# Editing an Antibody Fv Against RibF

The target was the putative bifunctional riboflavin kinase/FMN adenylyltransferase (RibF) of *Geobacillus thermodenitrificans*.

Target sequence: MKVHEANQGLTLPGSVVAIGAFDGVHQGHQAVLRQAVERSRQLGVESVAYTIDPPPRCRFQGSRMLTTLQEKLDRFAVLGLNHAVVAHFDERYAARRVDAFIRELTALNPREVIVGQDFRFGRNREGDVALLRRHFPVRIVQTVCCADGQRISSTRIRELIERGEWEQSTVLLGWPLSS

Starting antibody Fv: VH: QVQLQQWGAGLLKPSETLSLTCAVYGGSISGYYWSWIRQPPGKGLEWIGYIYYSGSTNYNPSLKSRVTISVDTSKNQFSLKLNSVTAADTAVYYCARDWGEYAFDIWGQGSLVTVSS VL: DIQMTQSPTSLSASVGDRVTITCRASQGISSWLTWYQQKPEKAPKSLIYAASSLQSGVPSRFSGSGSGTDFTLTISSLQPEDFATYYCQQYYDYPWTFGQGTRLEIK

This is the structural model for those sequences.
């Protein structure tokens, strides 16, 4: 797997791009990322994980990261991604216009873009899935639930860790807990 | 083919409000940013600000206290107001489409606004 | 604010000449630079976007190069219609800013 910074101008002849913070690379994230790998093989193009570091919640709220960046990247590699594009999240990145993000994605020549239903981007969260679909084919991934019917999310996993519910948190994560 | 047409009063006295309108023809205002740019006679270009078609704005800090940009999607138009003008605000004012890697790819014809001394 | 400095401020040249105009940014702007041509009493016209990409309908004698802080517009063989003022503009960070212009005149 090759790792790139978002602003270094990676250009591909074609791709399938999964976008998200992917903090912890939990089982819900793994479903998204495996779909990107599978679709890229079906289309004869490379798979890309476009990820944000640090996650916006950790940056603004002091929330504990479930993984270091390197641990997250190692998990992407285990899942079979060809590329990771890492966007450094700061005030400047958060203030960018929606067309700045679309421009970065356009350089990857996406045959498909894979996002969650509530995906937002750009300054004041003005970018949404409808806008993204004007530029690219977009696949929306449904919320993944565990056997209990509860949503798998990084927030849920952090809450379980804070309560000391280690076994449940490991089940939702699908990886060993980081320190 | 997208075209921009602009209009408004061309002669103002000091302390008046500059008001210009730009209409979009042959395309939709939706899904784009829309900017105003000005050029004092014989001088360079200054970006005034933009509006996103949803109503969100960003203004040049040098003008922010006096500038209002508005959009009316039902009329396919956007507008500029500049309060409390002085002779320094005498310029040709342009509206422009504002998107992505192209920056300002479509410009209005320009409107000369003269503020008497 | 990112300052854009053009060189030269004015230039005299003959039809058929090769002309080079430069633009320097006060900080790195990657490739987020556009070149405009402006004739008297007219709106600016986009020539080159993203530092080096030729705008649709623009003659191939125009070319752009550079990244980071130093950018160049080249006209390989001047034509009578190329005598105008040329502006660079950065769209990397707000406020968006223009160079002071380069006036290209017939010799």
């Amino acid at each position: 797997m090759k790792v790139h910074e978002a602003n270094q101008g990676l250009t591909l002849p074609g791709s399938v791009v999964a976008i998200g913070a992917f903090d912890g690379v939990h089982q819900g994230h793994q479903a998204v990322l495996r779909q990107a790998v599978e679709r890229s093989r079906q289309l004869g193009v490379e798979s890309v994980a476009y990820t944000i570091d640090p996650p916006p919640r950790c940056r603004f709220q002091g929330s504990r990261m479930l993984t270091t960046l390197q641990e997250k990247l190692d998990r992407f590699a285990v899942l079979g991604l060809n590329h990771a594009v890492v966007a450094h999240f700061d005030e400047r990145y958060a203030a960018r216009r929606v067309d700045a993000f679309i421009r970065e994605l356009t350089a990857l020549n996406p045959r498909e873009v894979i996002v969650g239903q509530d995906f937002r981007f750009g300054r004041n969260r003005e970018g949404d899935v409808a806008l993204l679909r004007r530029h690219f084919p977009v696949r929306i991934v449904q919320t993944v639930c565990c056997a209990d019917g509860q949503r798998i999310s990084s927030t849920r996993i952090r809450e379980l860790i804070e309560r000391g519910e280690w076994e449940q948190s490991t089940v939702l994560l699908g990886w060993p807990l980081s320190s | 083919q997208v075209q921009l047409q602009q209009w408004g009063a061309g002669l103002l006295k000091p302390s008046e409000t500059l008001s210009l309108t730009c209409a979009v023809y042959g395309g939709s205002i939706s899904g784009y940013y829309w900017s105003w740019i000005r050029q004092p006679p014989g001088k360079g270009l200054e970006w005034i600000g933009y509006i996103y078609y949803s109503g969100s704005t960003n203004y040049n800090p040098s003008l922010k206290s006096r500038v209002t940009i508005s959009v009316d999607t039902s009329k396919n138009q956007f507008s500029l107001k500049l309060n409390s003008v002085t002779a320094a605000d005498t310029a040709v004012y342009y509206c422009a489409r504002d998107w992505g890697e192209y920056a300002f790819d479509i410009w209005g014809q320009g409107s000369l606004v003269t503020v008497s001394s | 604010d990112i300052q854009m400095t053009q060189s030269p401020t004015s230039l005299s040249a003959s039809v058929g000449d090769r002309v080079t105009i430069t633009c320097r940014a006060s900080q790195g702007i990657s490739s987020w630079l556009t070149w405009y041509q402006q004739k008297p009493e007219k709106a600016p016209k986009s020539l080159i976007y993203a530092a080096s990409s030729l705008q649709s309908g623009v003659p191939s004698r125009f070319s752009g190069s550079g990244s980071g802080t130093d950018f160049t517009l080249t006209i390989s063989s001047l034509q009578p219609e190329d005598f105008a003022t040329y502006y660079c503009q950065q769209y990397y960070d707000y406020p968006w800013t223009f160079g002071q212009g380069t006036r290209l005149e017939i010799k």

The target site combined hydrophobic helix residues (Val98, Ile102, Leu131) with arginines (Arg97, Arg103, Arg123, Arg134) and acids (Asp99, Glu126). Antibody residues are labelled heavy or light, and numbering runs sequentially along each chain. All structures and binding effects described here were predicted, not measured. Each step edited the template, meaning the best design up to that point.

## Step 1. Heavy G31S and W99F

Heavy Gly31 in CDR-H1 grazed target Arg134, while heavy Trp99 in CDR-H3 lay against target Val98, Asp99, Ile102 and His135. Replacing both was expected to reduce affinity, and the starting design remained the template. No reliable pose emerged. Phenylalanine may have covered this patch less fully than tryptophan, but its effect was not isolated.

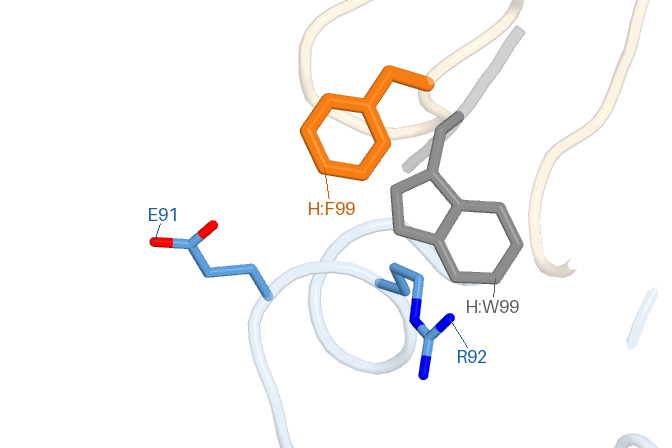
Heavy W99F near target Glu91 and Arg92 (blue), with the old side chain (gray) overlaid on the pose of the new one (orange). Dashes in these pictures mark polar contacts in a single prediction; the text counts only contacts that most of the models share.

## Step 2. Heavy G31S and light S53D

The same heavy edit accompanied an acid at light Ser53, a CDR-L2 residue without persistent target contact. This pair was inferior by the score and was dropped. Its placement was too uncertain to show why.

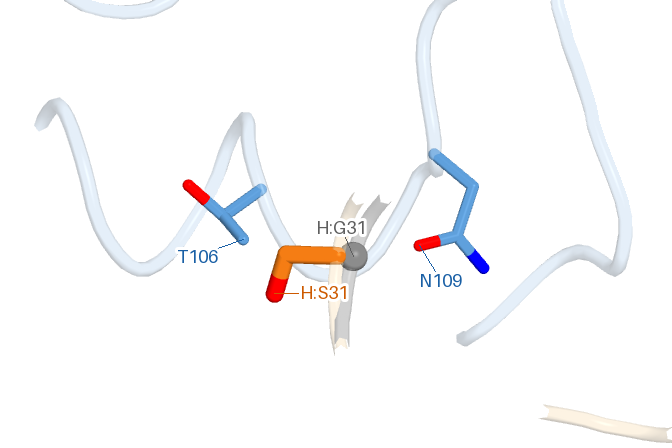
Heavy G31S with target Thr106 and Asn109, the old binder overlaid on the new pose.

## Step 3. Heavy G31S and light G28D

Here the second edit replaced light Gly28 in CDR-L1, which also lacked a steady partner. Predicted affinity fell, leaving the template unchanged and no dependable pose to interpret.

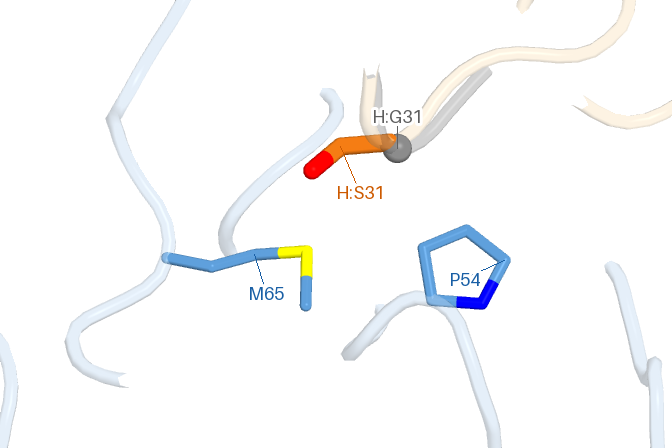
Heavy G31S with target Pro54 and Met65, the old binder overlaid on the new pose.

## Step 4. Heavy G31S and light D93S

Light Asp93 in CDR-L3 formed a salt bridge with target Arg92. The double serine variant was inferior by the score and was discarded. Serine could not preserve that charge pairing, though the unresolved pose left the cause open.

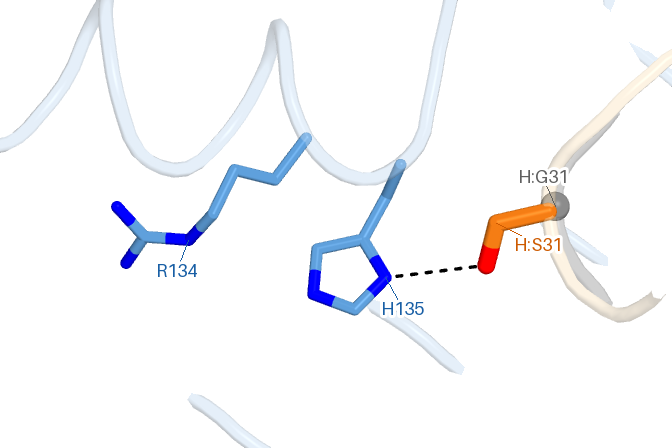
Heavy G31S with target Arg134 and His135, the old binder overlaid on the new pose.

## Step 5. Heavy G31S and light W96Y

Light Trp96 in CDR-L3 rested against target Arg97. The variant was probably inferior by the score and was not kept. Again the pose was uncertain. Heavy G31S, common to every step so far, was a plausible culprit but was never tested alone.

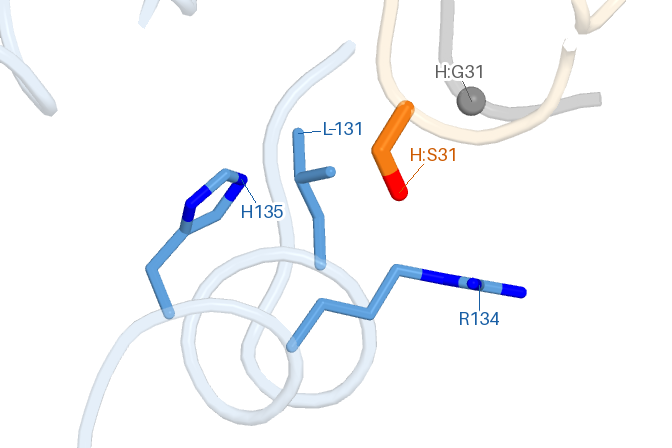
Heavy G31S with target Leu131, Arg134 and His135.

## Step 6. Heavy G31Y, Y53H, N58D and E101Y; light Y92D

Heavy Gly31 and Asn58 only brushed target Arg134 and Arg123, respectively, and heavy Glu101 in CDR-H3 lay against target Arg103. Heavy Tyr53 and light Tyr92 had no stable contacts. Together, the edits were expected to enhance affinity greatly, and all entered the template.

Heavy Tyr31 now covered target Leu131 and Arg134, while heavy Tyr101 met target Arg103 and Thr106. Light Asp92 grazed target Arg103, and contacts at heavy 53 and 58 were unchanged. Elsewhere, heavy Ser54 reached target Glu126 and the light Tyr91 backbone hydrogen-bonded to target Arg103, although heavy Trp99 lost target Val98. The new rings plausibly helped by burying leucine and arginine surfaces, but no single edit could be credited.

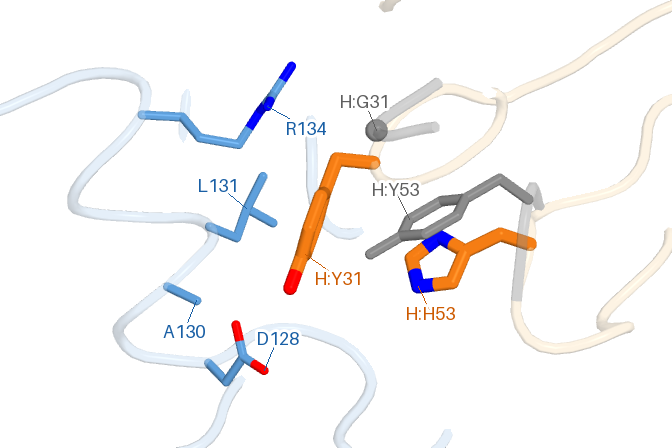
Heavy G31Y and Y53H with target Asp128, Ala130, Leu131 and Arg134.

## Step 7. Heavy S56T and Y101L; light S30H and T34A

Heavy Ser56 in CDR-H2 hydrogen-bonded to target Asn124 and Glu126, and heavy Tyr101 contacted target Arg103 and Thr106. Neither light residue, both in CDR-L1, engaged the target steadily. Superior by the score, this variant became the template.

Heavy Thr56 kept the hydrogen bonds and added packing against target Arg123, perhaps through its extra methyl group. Heavy Leu101 retained the tyrosine's partners, suggesting that a ring was unnecessary there. Light His30 skimmed target Asn7, light Ala34 stayed uninvolved, and heavy Tyr50 lost its hydrogen bond to target Arg123.

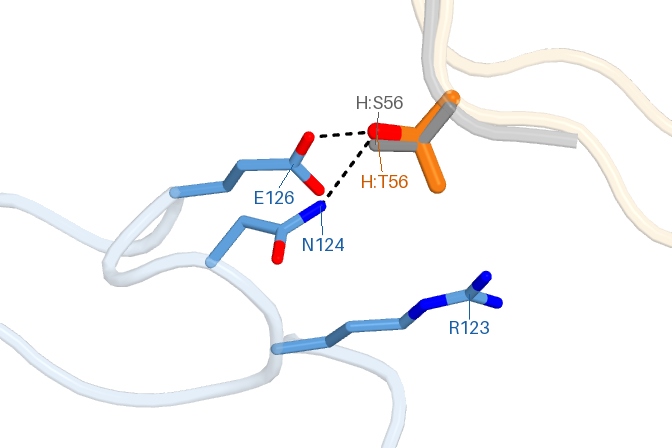
Heavy S56T with target Arg123, Asn124 and Glu126.

## Step 8. Heavy Y33Q and Y50D

Heavy Tyr33 in CDR-H1 spanned target Arg97, Val98 and Asp99 and hydrogen-bonded to the Val98 backbone. Heavy Tyr50 in CDR-H2 also flanked target Arg97. A large reduction in affinity was expected from these edits, so the template stood.

Heavy Gln33 packed against and hydrogen-bonded to target Arg97 alone. Heavy Asp50 formed a salt bridge with that arginine, but heavy Asp98 lost its own. The new polar contacts apparently could not replace broad aromatic packing.

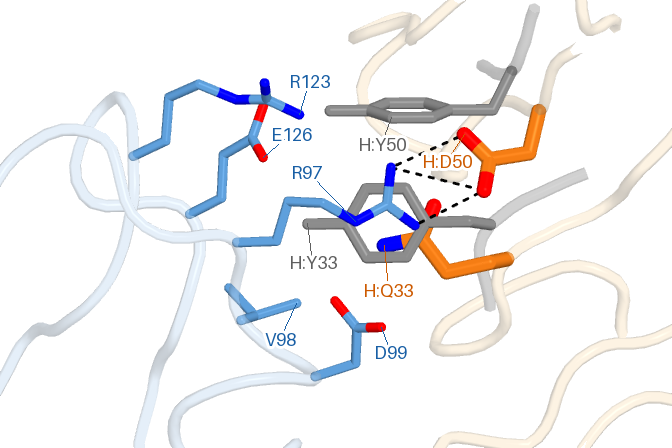
Heavy Y33Q and Y50D with target Arg97, Val98 and Asp99.

## Step 9. Heavy Y50D, T56E and T57N

Within CDR-H2, heavy Tyr50 contacted target Arg97, heavy Thr56 engaged target Arg123, Asn124 and Glu126, and heavy Thr57 lightly touched target Arg123. The variant was far inferior by the score and was set aside.

Heavy Asp50 again paired with target Arg97, and heavy Asn57 remained marginal. Heavy Glu56 kept a hydrogen bond to target Asn124 but pressed its negative charge against target Glu126. Repulsion and the missing ring probably outweighed the salt bridge.

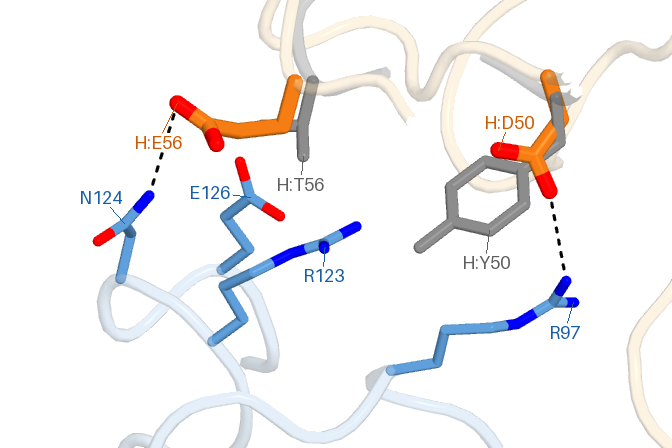
Heavy T56E and Y50D with target Arg97, Arg123, Asn124 and Glu126.

## Step 10. Heavy Y50W; light A50K, Q89L and D93E

Heavy Tyr50 lay against target Arg97, and light Asp93 paired with target Arg92. Light Ala50 and Gln89 had no consistent partners. The combination was expected to enhance affinity and was carried forward.

Heavy Trp50 maintained the packing, while none of the edited light residues held a steady contact. The salt bridge to target Arg92 therefore seemed dispensable. A broader ring may have suited target Arg97, but the contacts did not clearly explain the gain.

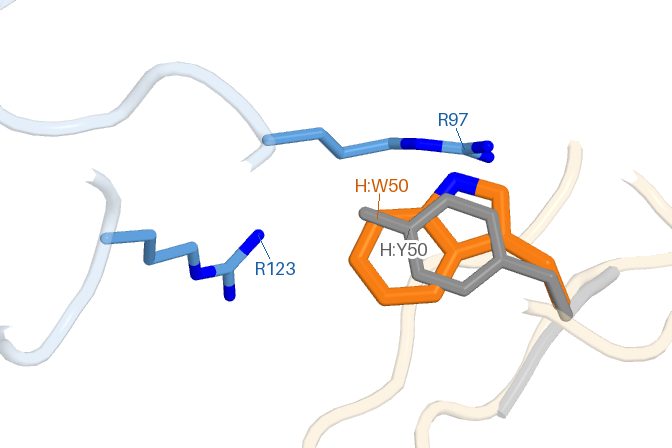
Heavy Y50W with target Arg97 and Arg123.

## Step 11. Heavy Y32E, W50Q, Y52W and S54N

Heavy Tyr32 grazed target Arg134, and heavy Trp50 flanked target Arg97. Heavy Tyr52 covered target Val98 and Glu126, with heavy Ser54 hydrogen-bonding to the latter. By the score, the result was far inferior, and the template was retained. No trustworthy pose was available. Removing the ring at heavy 50 echoed earlier setbacks, although any of the edits could have contributed.

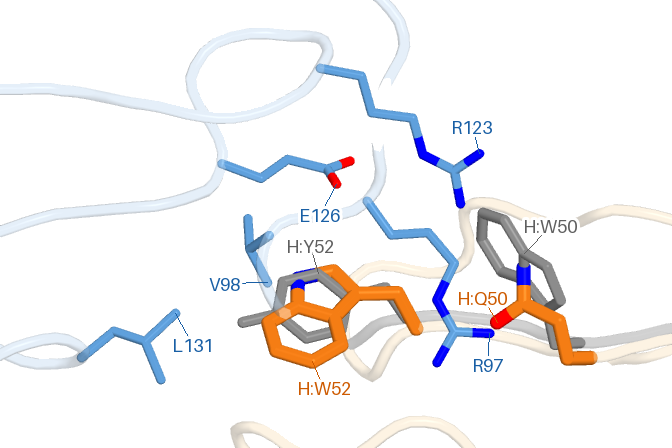
Heavy Y52W and W50Q with target Arg97, Val98, Glu126 and Leu131.

## Step 12. Heavy Y32D, Y33N, W50Y, D98E and G100D

Heavy Tyr33, Trp50 and Asp98 converged on target Arg97, and heavy Tyr32 brushed target Arg134. The heavy Gly100 backbone hydrogen-bonded to target Asp99 and Arg103. These edits were expected to reduce affinity sharply, and none was kept. The pose was unreliable, but losing the heavy Tyr33 ring and replacing a flexible glycine with an acid near target Asp99 were plausible causes.

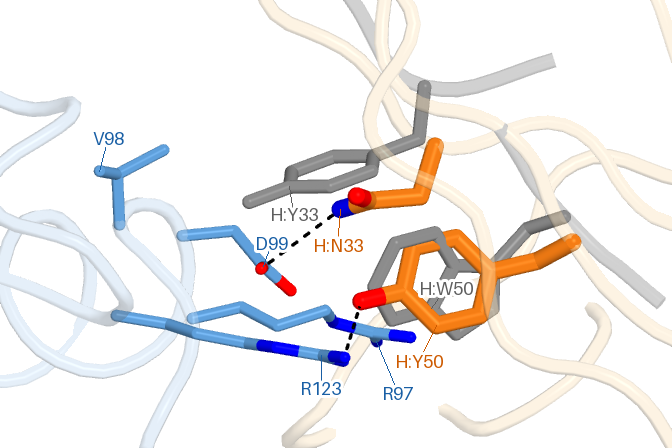
Heavy Y33N and W50Y with target Arg97, Val98, Asp99 and Arg123.

## Step 13. Heavy S28D, W50Y, Y52W and I106Y; light H30R

Heavy Trp50 contacted target Arg97, and heavy Tyr52 met target Val98 and Glu126. The other edited residues lacked lasting contacts. The variant was slightly superior by the score and replaced the template.

Heavy Tyr50 still flanked target Arg97, heavy Trp52 additionally reached target Leu131, and the heavy Thr57 backbone hydrogen-bonded to target Arg123. Heavy Asp28 and Tyr106 stayed uninvolved. Light Arg30 approached the like-charged target Arg103, perhaps offsetting some benefit from the wider packing.

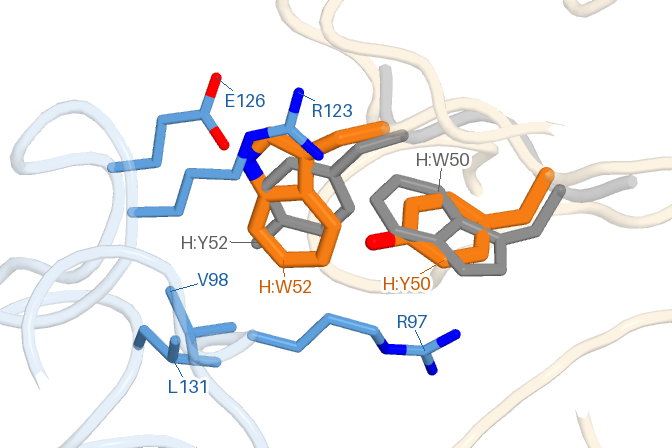
Heavy Y52W and W50Y with target Arg97, Val98, Glu126 and Leu131.

## Step 14. Heavy Y31E and L101W

Heavy Tyr31 covered target Leu131 and Arg134, while heavy Leu101 rested on target Arg103. The pair of edits was expected to reduce affinity and was not adopted.

Heavy Glu31 and Asp28 formed salt bridges with target Arg134, and heavy Trp101 spread across target Arg103, Thr106 and Ala107. However, both heavy 31 and heavy Trp99 lost target Leu131, and the latter also lost target Val98. Uncovering this hydrophobic patch may have cost more than the new contacts supplied.

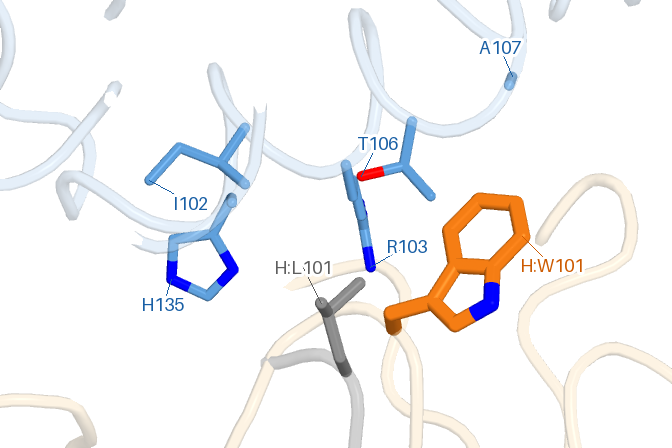
Heavy L101W with target Ile102, Arg103, Thr106, Ala107 and His135.

## What the predictions favored

The best design came from step 13, building on steps 6, 7 and 10.

Final sequences: VH: QVQLQQWGAGLLKPSETLSLTCAVYGGDISYYYWSWIRQPPGKGLEWIGYIWHSGTTDYNPSLKSRVTISVDTSKNQFSLKLNSVTAADTAVYYCARDWGLYAFDYWGQGSLVTVSS VL: DIQMTQSPTSLSASVGDRVTITCRASQGIRSWLAWYQQKPEKAPKSLIYKASSLQSGVPSRFSGSGSGTDFTLTISSLQPEDFATYYCLQYDEYPWTFGQGTRLEIK

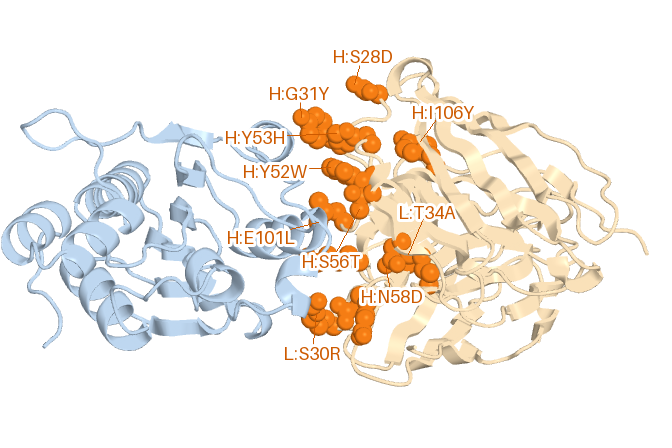
The final complex, with the target pale blue, the binder pale orange and side chains that differ from the start as orange spheres.

Because edits came in groups, individual preferences remained inferences. Despite the site's charges, the predictions favored aromatic packing: tyrosine at heavy 31 over target Leu131 and Arg134, and tyrosine at heavy 33 with tyrosine or tryptophan at heavy 50 around target Arg97. Heavy Trp99 and a ring at heavy 52 covered the patch around target Val98.

The favored designs also placed small hydroxyl side chains at heavy 54 and 56 beside target Glu126, and leucine or tyrosine at heavy 101 against target Arg103. They retained heavy Asp98 and light Tyr94 at target Arg97, light Trp32 at target Arg103, and the backbone hydrogen bonds of heavy Gly100.

The predictions argued against serine at heavy 31, added acids beside target Asp99 or Glu126, and trading a well-packed ring for a salt bridge.